# Fitting a nanobody to a cysteine-rich CPCC protein

A tyrosine on a strand of the target, the bacterial cysteine-rich CPCC protein, offers a binder both an aromatic ring to lie against and a hydroxyl for hydrogen bonding.

Target sequence: MFYPCPCCGYLTRIEEEHGTYGICPVCYWEDDELQYREPDLPGGANDESLNEARVHFKKCGACAPMFVNDVRKPLPDEIPINNKK

Starting nanobody (VHH): QVQLQESGGGLVQAGGSLRLSCAASGSTVSDWPTTWYRQAPGKQREWVATMLRDGSTYYASSVEGRFTLSRDNAKNTVYLQMNSLKPEDTAVYYCNLHRSRLHYWGQGTQVTVSS

A model of the two together, with the target as the first chain:
């Protein structure tokens, strides 16, 4: 069972609870519990806040432009059912 | 090369206090967000508290009101003051400096709270 990344929404997380410091392979967001709890807070494990990272992902495919070469497209099993029709 | 050394752990009775230290070398501690984690045997690592670069602090609900973070920049050290300790606080406590996907961990310090 996989869980959605709070930045990109793809099912890339092994554990339901946040704060694991796992890095999403699709958008490169690092799972920082504080930034998850406080989505406008920058300067945690990620320089950008969660809300900033979400905007970056929509624009360039990564949580920050500096990581566009570190990410990959989601695998079929990582795409939530609501995004598949 | 950033290195971290935790200290201040030990055996204490319930209701007691300990102050943990996370001393950094190789970098200035105030340039990094600092997080304390704890891990008891057979359990997952638990977030305890975070101090951001600007000095603002955040706590897990299980420790809020009992634990306090502080920083002494002259000693390049972050402290975790732990008051009103409970047996459930028993764990190895780790400090972590983290920024931009880079993490440094100490070796941990044991805290044991007896009833």
């Amino acid at each position: 069972m996989f869980y959605p990344c709070p930045c990109c929404g793809y099912l890339t997380r092994i554990e339901e609870e946040h704060g694991t410091y796992g890095i999403c392979p699709v958008c490169y967001w690092e799972d920082d519990e504080l930034q998850y709890r406080e989505p406008d807070l920058p300067g945690g494990a990620n320089d950008e806040s969660l809300n900033e990272a979400r905007v970056h992902f929509k624009k360039c495919g990564a949580c920050a432009p500096m990581f566009v070469n570190d990410v990959r497209k989601p695998l079929p099993d990582e795409i939530p059912i609501n995004n598949k029709k | 090369q950033v290195q971290l050394q935790e200290s201040g752990g030990g055996l204490v009775q319930a209701g007691g206090s300990l102050r943990l230290s996370c001393a950094a070398s190789g970098s200035t501690v105030s340039d990094w967000p600092t997080t304390w984690y704890r891990q008891a045997p057979g359990k997952q690592r638990e977030w305890v508290a975070t101090m951001l670069r600007d000095g603002s602090t955040y706590y897990a609900s299980s420790v809020e009101g009992r634990f306090t973070l502080s920083r002494d920049n002259a000693k390049n050290t972050v402290y975790l003051q732990m008051n009103s300790l409970k047996p459930e606080d028993t764990a190895v406590y780790y400090c972590n400096l983290h920024r931009s996907r880079l993490h440094y961990w100490g070796q941990g310090t044991q805290v044991t709270v007896s009833s």

That tyrosine is Tyr21, with each chain numbered sequentially rather than by an antibody scheme. At the start, it meets the binder's framework residues Tyr37 and Trp105, along with His98 and His103 of CDR3, the third binding loop. All structures and effects on binding described here are computed predictions, not laboratory measurements.

## Round 1: Position 98

Tyrosine in place of His98, in CDR3, scores below the starting design. The histidine hydrogen-bonds to the target's Tyr21 and rests against both that ring and Ala45. The variant cannot be placed confidently on the target, perhaps because its longer side chain crowds this junction.

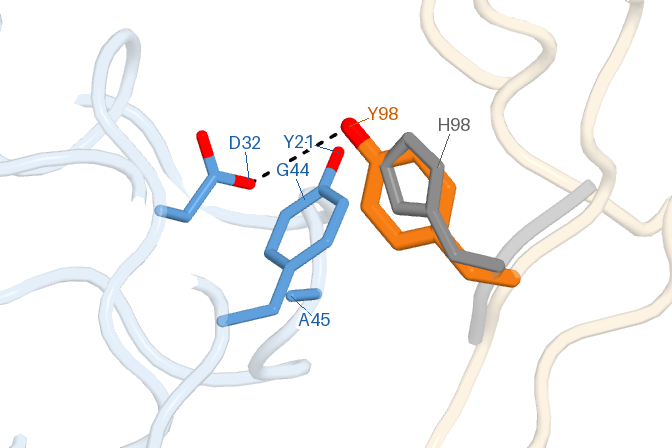
Tyrosine (orange) in place of His98 (gray), with target Tyr21, Asp32, Gly44 and Ala45 in blue. Each close-up shows one of several predicted models, with close polar atoms joined by dashes; only those that persist from model to model count as bonds in the text.

## Round 2: Position 100

Tyrosine in place of Ser100, also in CDR3, is predicted to weaken binding. The serine's backbone hydrogen-bonds to that of the target's Ala45, while the variant has no reliable pose. Backbones this close may leave little room for a ring.

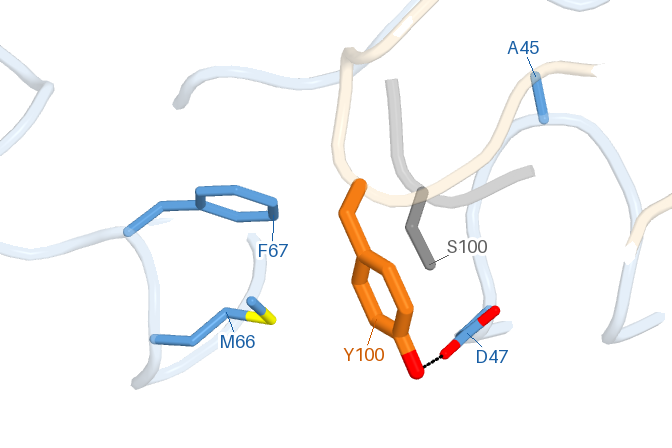
Tyrosine in place of Ser100, with target Ala45, Asp47, Met66 and Phe67.

## Round 3: Position 33

Arginine in place of Pro33, in CDR1, brings a predicted loss. The compact proline lies against the target's Gly44. With arginine the binding geometry becomes uncertain, suggesting that a long, charged side chain fits poorly beside this loop.

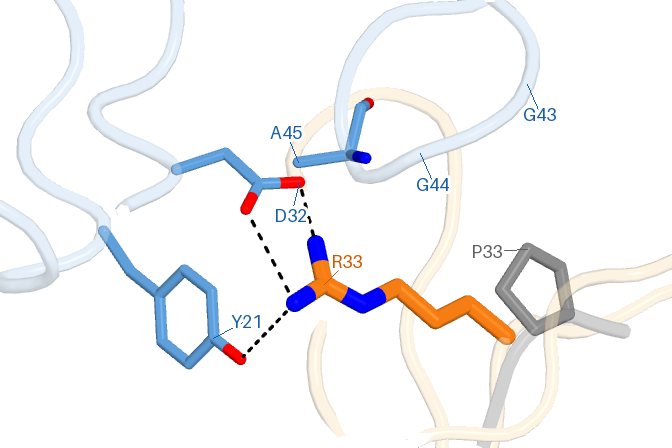
Arginine in place of Pro33, with target Tyr21, Asp32 and Gly43 to Ala45.

## Round 4: Position 99

With glutamine in place of Arg99, in CDR3, predicted binding is reduced. The arginine only grazes the target's Gly44, Ala45 and Asp47, so direct contacts do not explain why the pose becomes doubtful. Lost attraction to the acidic target is one possibility.

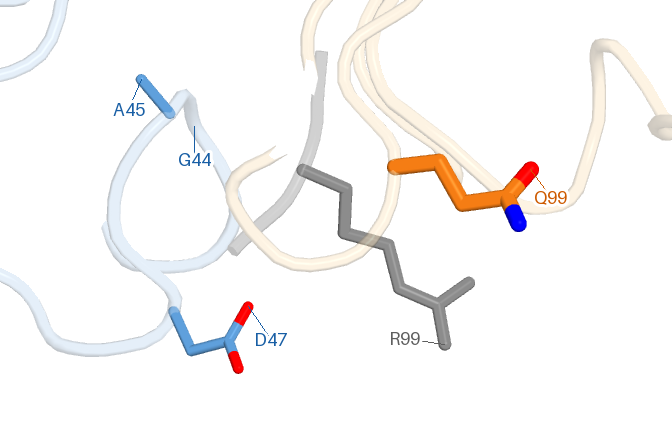
Glutamine in place of Arg99, laid onto the earlier pose, with target Gly44, Ala45 and Asp47.

## Round 5: Position 58

Asparagine in place of Tyr58, in CDR2, comes out behind in the prediction. The tyrosine leans on the target's Leu34 and Leu41, and no dependable complex emerges without it. A short, polar amide probably covers these leucines less well than a broad ring.

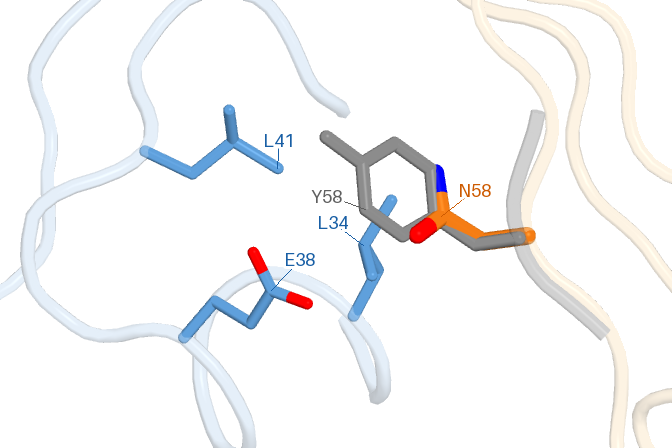
Asparagine in place of Tyr58, with target Leu34, Glu38 and Leu41.

## Round 6: Position 50

Tryptophan in place of Thr50, in CDR2, scores below the starting design. Threonine sits against Leu34 on a target helix. A large hydrophobic ring can suit a leucine, but the variant's placement is uncertain, possibly for lack of space.

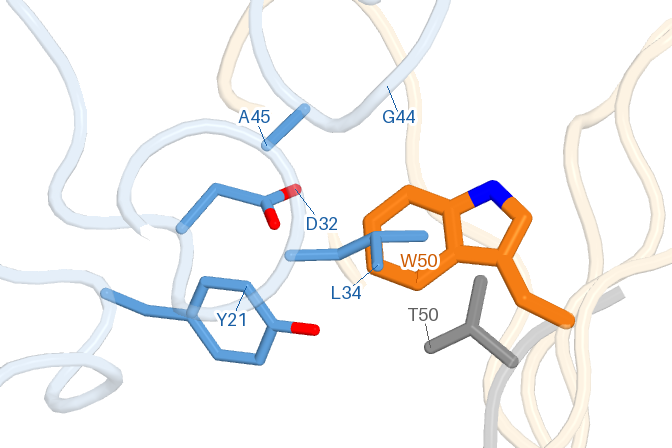
Tryptophan in place of Thr50, with target Tyr21, Asp32, Leu34, Gly44 and Ala45.

## Round 7: Position 50

Isoleucine in place of Thr50 is a predicted loss. It branches like threonine and might be expected to suit the target's Leu34, yet it yields no trustworthy pose. Threonine's smaller size, its hydroxyl or both may matter.

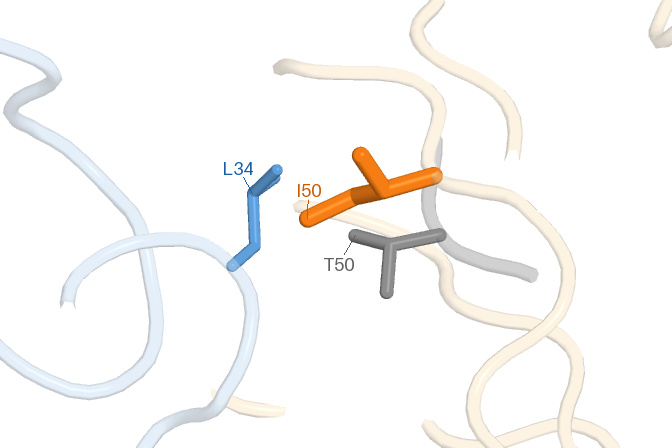
Isoleucine in place of Thr50, with target Leu34.

## Round 8: Position 99

Leucine in place of Arg99 is predicted to weaken binding. Arginine's glancing contacts with the target loop again give way to an unresolved pose. Both a polar and a hydrophobic neutral replacement now trail it, which is consistent with a role for positive charge.

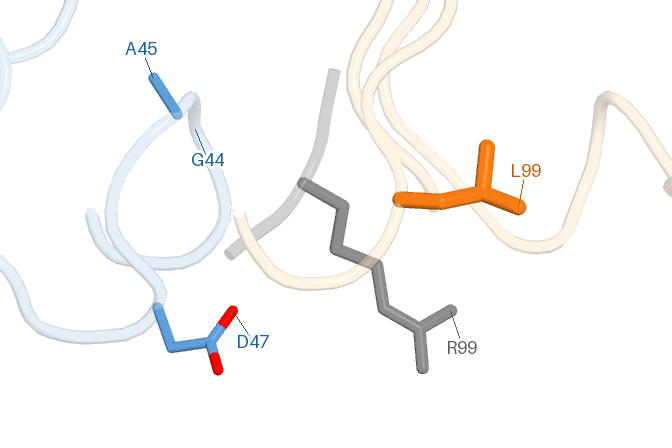
Leucine in place of Arg99, laid onto the earlier pose, with target Gly44, Ala45 and Asp47.

## Round 9: Position 100

Isoleucine in place of Ser100 comes out behind in the prediction, leaving the starting nanobody as the best design so far. The variant lacks a convincing pose. Its branched bulk may hinder the backbone pairing that serine makes with the target's Ala45.

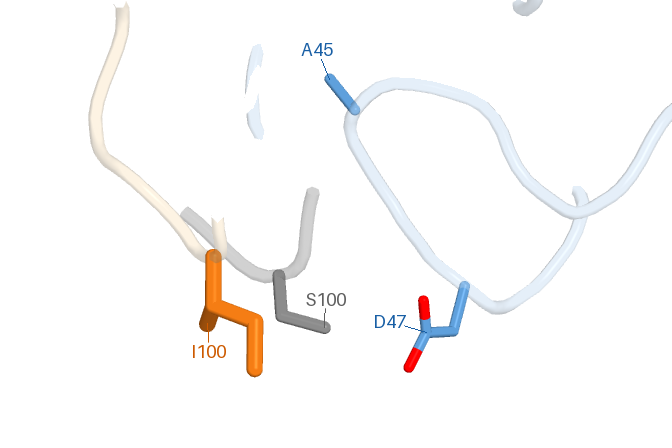
Isoleucine in place of Ser100, with target Ala45 and Asp47.

## Round 10: Position 52

Proline in place of Leu52, in CDR2, gives a large predicted gain and is carried forward. Leucine touches the target's Leu34 and Leu41, whereas proline keeps only Leu34. The binder's Tyr58 trades target Leu41 for Glu38, its Asn96 gains packing and a hydrogen bond with target Tyr21, and its Arg101 leaves target Ile23. Proline is compact and restricts the backbone, so it may shape CDR2 in a way that seats the whole nanobody better.

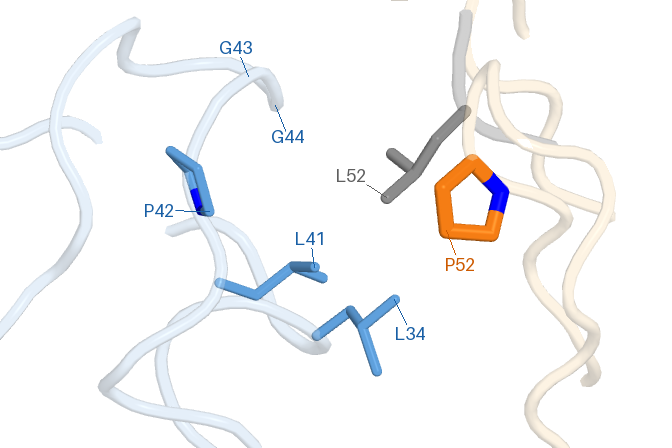
Proline in place of Leu52, with target Leu34 and Leu41 to Gly44.

## Round 11: Position 33

With asparagine in place of Pro33, predicted binding is improved, and the edit is kept. By now the proline only brushes the target's Gly43 and Gly44. Asparagine hydrogen-bonds to the Gly43 backbone, a natural partner for an amide because glycine has no side chain to shield it. The binder's His98 exchanges packing on target Tyr21 for a hydrogen bond to it, and settles against Gly44 and Ala45.

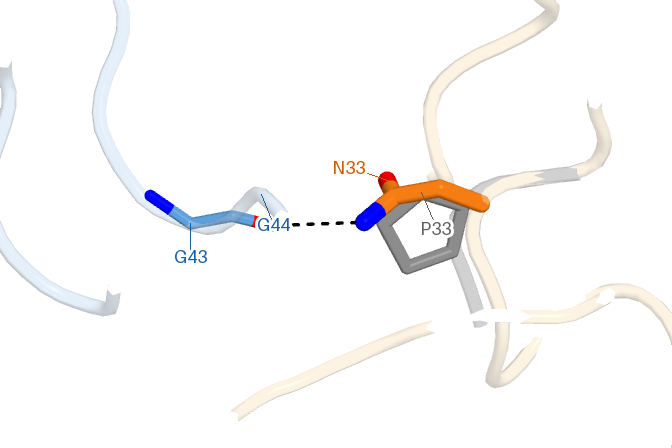
Asparagine in place of Pro33, with target Gly43 and Gly44.

## Round 12: Position 33

Aspartate in place of Asn33 scores below the best design so far. It has a similar shape but lacks the amide's hydrogen-bond donor, which may be why it merely skims the target's Gly43 and Gly44. The binder's Arg53 picks up a hydrogen bond to the Gly43 backbone, while its Asn96 loses the one to target Tyr21.

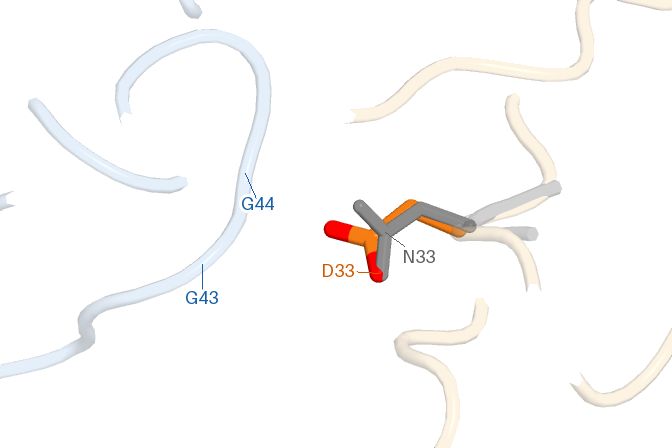
Aspartate in place of Asn33, with target Gly43 and Gly44.

## Round 13: Position 50

Lysine in place of Thr50 causes a large predicted loss. Threonine's contact with the target's Leu34 gives way to an uncertain complex. Burying a charge beside leucine is likely costly, and every replacement tried here is also larger than threonine.

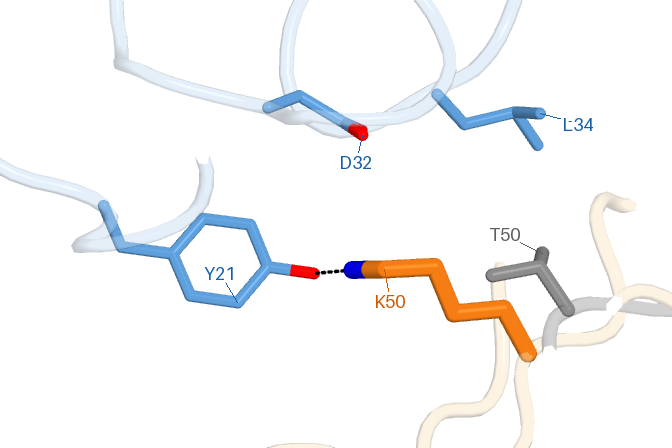
Lysine in place of Thr50, with target Tyr21, Asp32 and Leu34.

## Round 14: Position 58

Phenylalanine in place of Tyr58 is predicted to weaken binding. The ring still meets the target's Leu34 and Glu38, and the binder's Arg53 gains a hydrogen bond to the target's Gly43 backbone. The missing hydroxyl seems to matter, though the contacts do not show why.

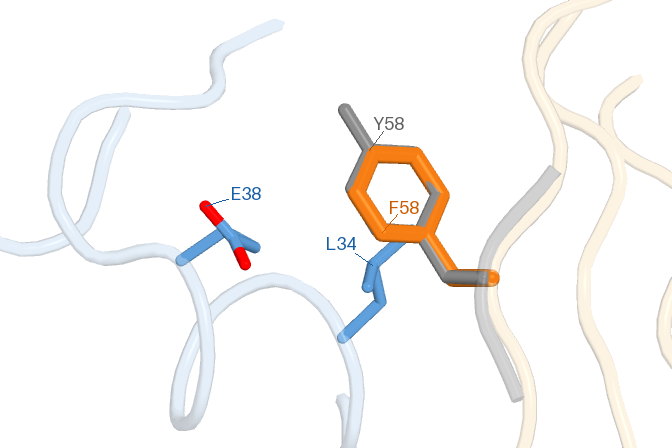
Phenylalanine in place of Tyr58, with target Leu34 and Glu38.

## Round 15: Position 53

Leucine in place of Arg53, in CDR2, comes out ahead in the prediction and joins the best design so far. Both side chains make only faint contact with the target's Gly43, so local contacts offer no explanation. The benefit may be indirect, since the binder's His98 regains its packing against target Tyr21.

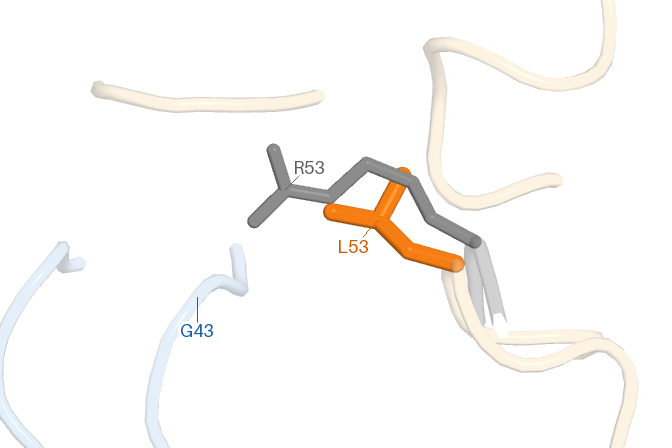
Leucine in place of Arg53, with target Gly43.

## Round 16: Position 100

With lysine in place of Ser100, predicted binding is sharply reduced. Serine now pairs its backbone with that of the target's Gly44 and hydrogen-bonds to Asp47. Lysine could in principle attract that aspartate, but no credible pose results, again suggesting limited room.

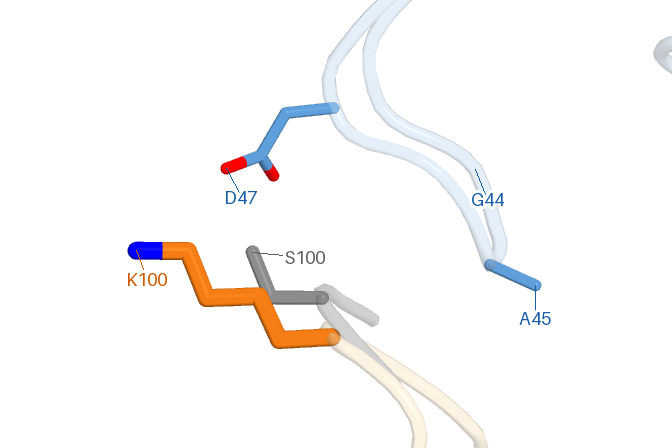
Lysine in place of Ser100, with target Gly44, Ala45 and Asp47.

## Round 17: Position 101

Leucine in place of Arg101, in CDR3, scores far below the best design so far. Arginine lies against the target's Tyr28, Glu30 and Phe67, and hydrogen-bonds to Asn46 and the backbones of Tyr28 and Ala45. Leucine has neither its reach nor its polar tip, a likely reason the variant cannot be positioned reliably.

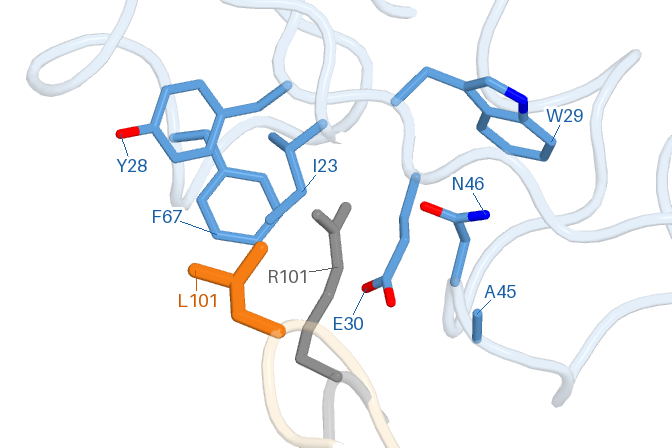
Leucine in place of Arg101, with target residues including Tyr28, Glu30, Ala45, Asn46 and Phe67.

## Round 18: Position 35

Phenylalanine in place of Thr35, in CDR1, is predicted to weaken binding greatly. Threonine hardly reaches the target's Tyr21, and adding a ring leaves the pose in doubt. It may crowd the binder residues already gathered around that tyrosine, since a light contact need not mean spare room.

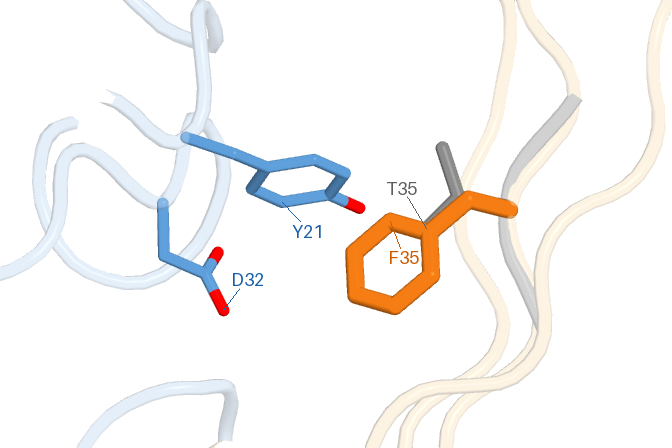
Phenylalanine in place of Thr35, laid onto the earlier pose, with target Tyr21 and Asp32.

## Round 19: Position 100

Arginine in place of Ser100 comes out far behind in the prediction. It forms a salt bridge with the target's Asp47 where serine has a hydrogen bond, but the backbone bond to target Gly44 disappears. Pairing charges apparently cannot make up for the close fit a small residue allows.

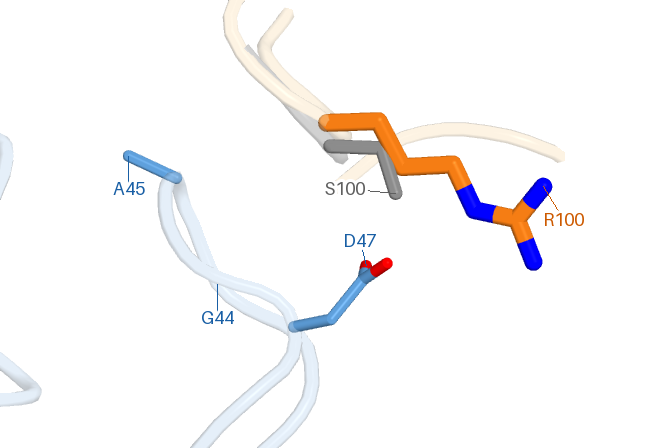
Arginine in place of Ser100, with target Gly44, Ala45 and Asp47.

## What this target wants from a binder

The best design overall carries Asn33, Pro52 and Leu53. It scores far above the start, and its interface is predicted with confidence.

Final sequence: QVQLQESGGGLVQAGGSLRLSCAASGSTVSDWNTTWYRQAPGKQREWVATMPLDGSTYYASSVEGRFTLSRDNAKNTVYLQMNSLKPEDTAVYYCNLHRSRLHYWGQGTQVTVSS

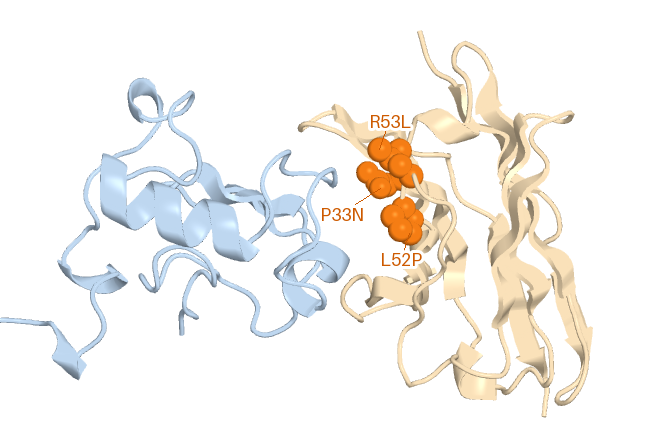
The final complex, with the target pale blue, the binder pale orange and the changed side chains as orange spheres.

The predictions favor surrounding the target's Tyr21 with rings and hydrogen-bond partners, here the binder's Tyr37, Asn96, His98, His103 and Trp105, although only His98 is tested by an edit. Against the target's Leu34, they favor small Thr50, rigid Pro52 and Tyr58 with its hydroxyl. Nearby, the binder's unedited Trp47 covers target Glu33 and Arg37.

Along the target loop from Gly43 to Asp47, the preferred binder residues engage the backbone: an amide at 33, a small serine at 100 and an arginine at 101 that also reaches target Tyr28 and Phe67. Arginine at 99 and leucine at 53 are favored despite little direct contact.

The predictions argue against added bulk at binder positions 35, 50, 98 and 100, and against either charge at 33. Many of those variants have uncertain poses, so crowding remains an inference, but the pattern favors a close fit over larger side chains reaching for new contacts.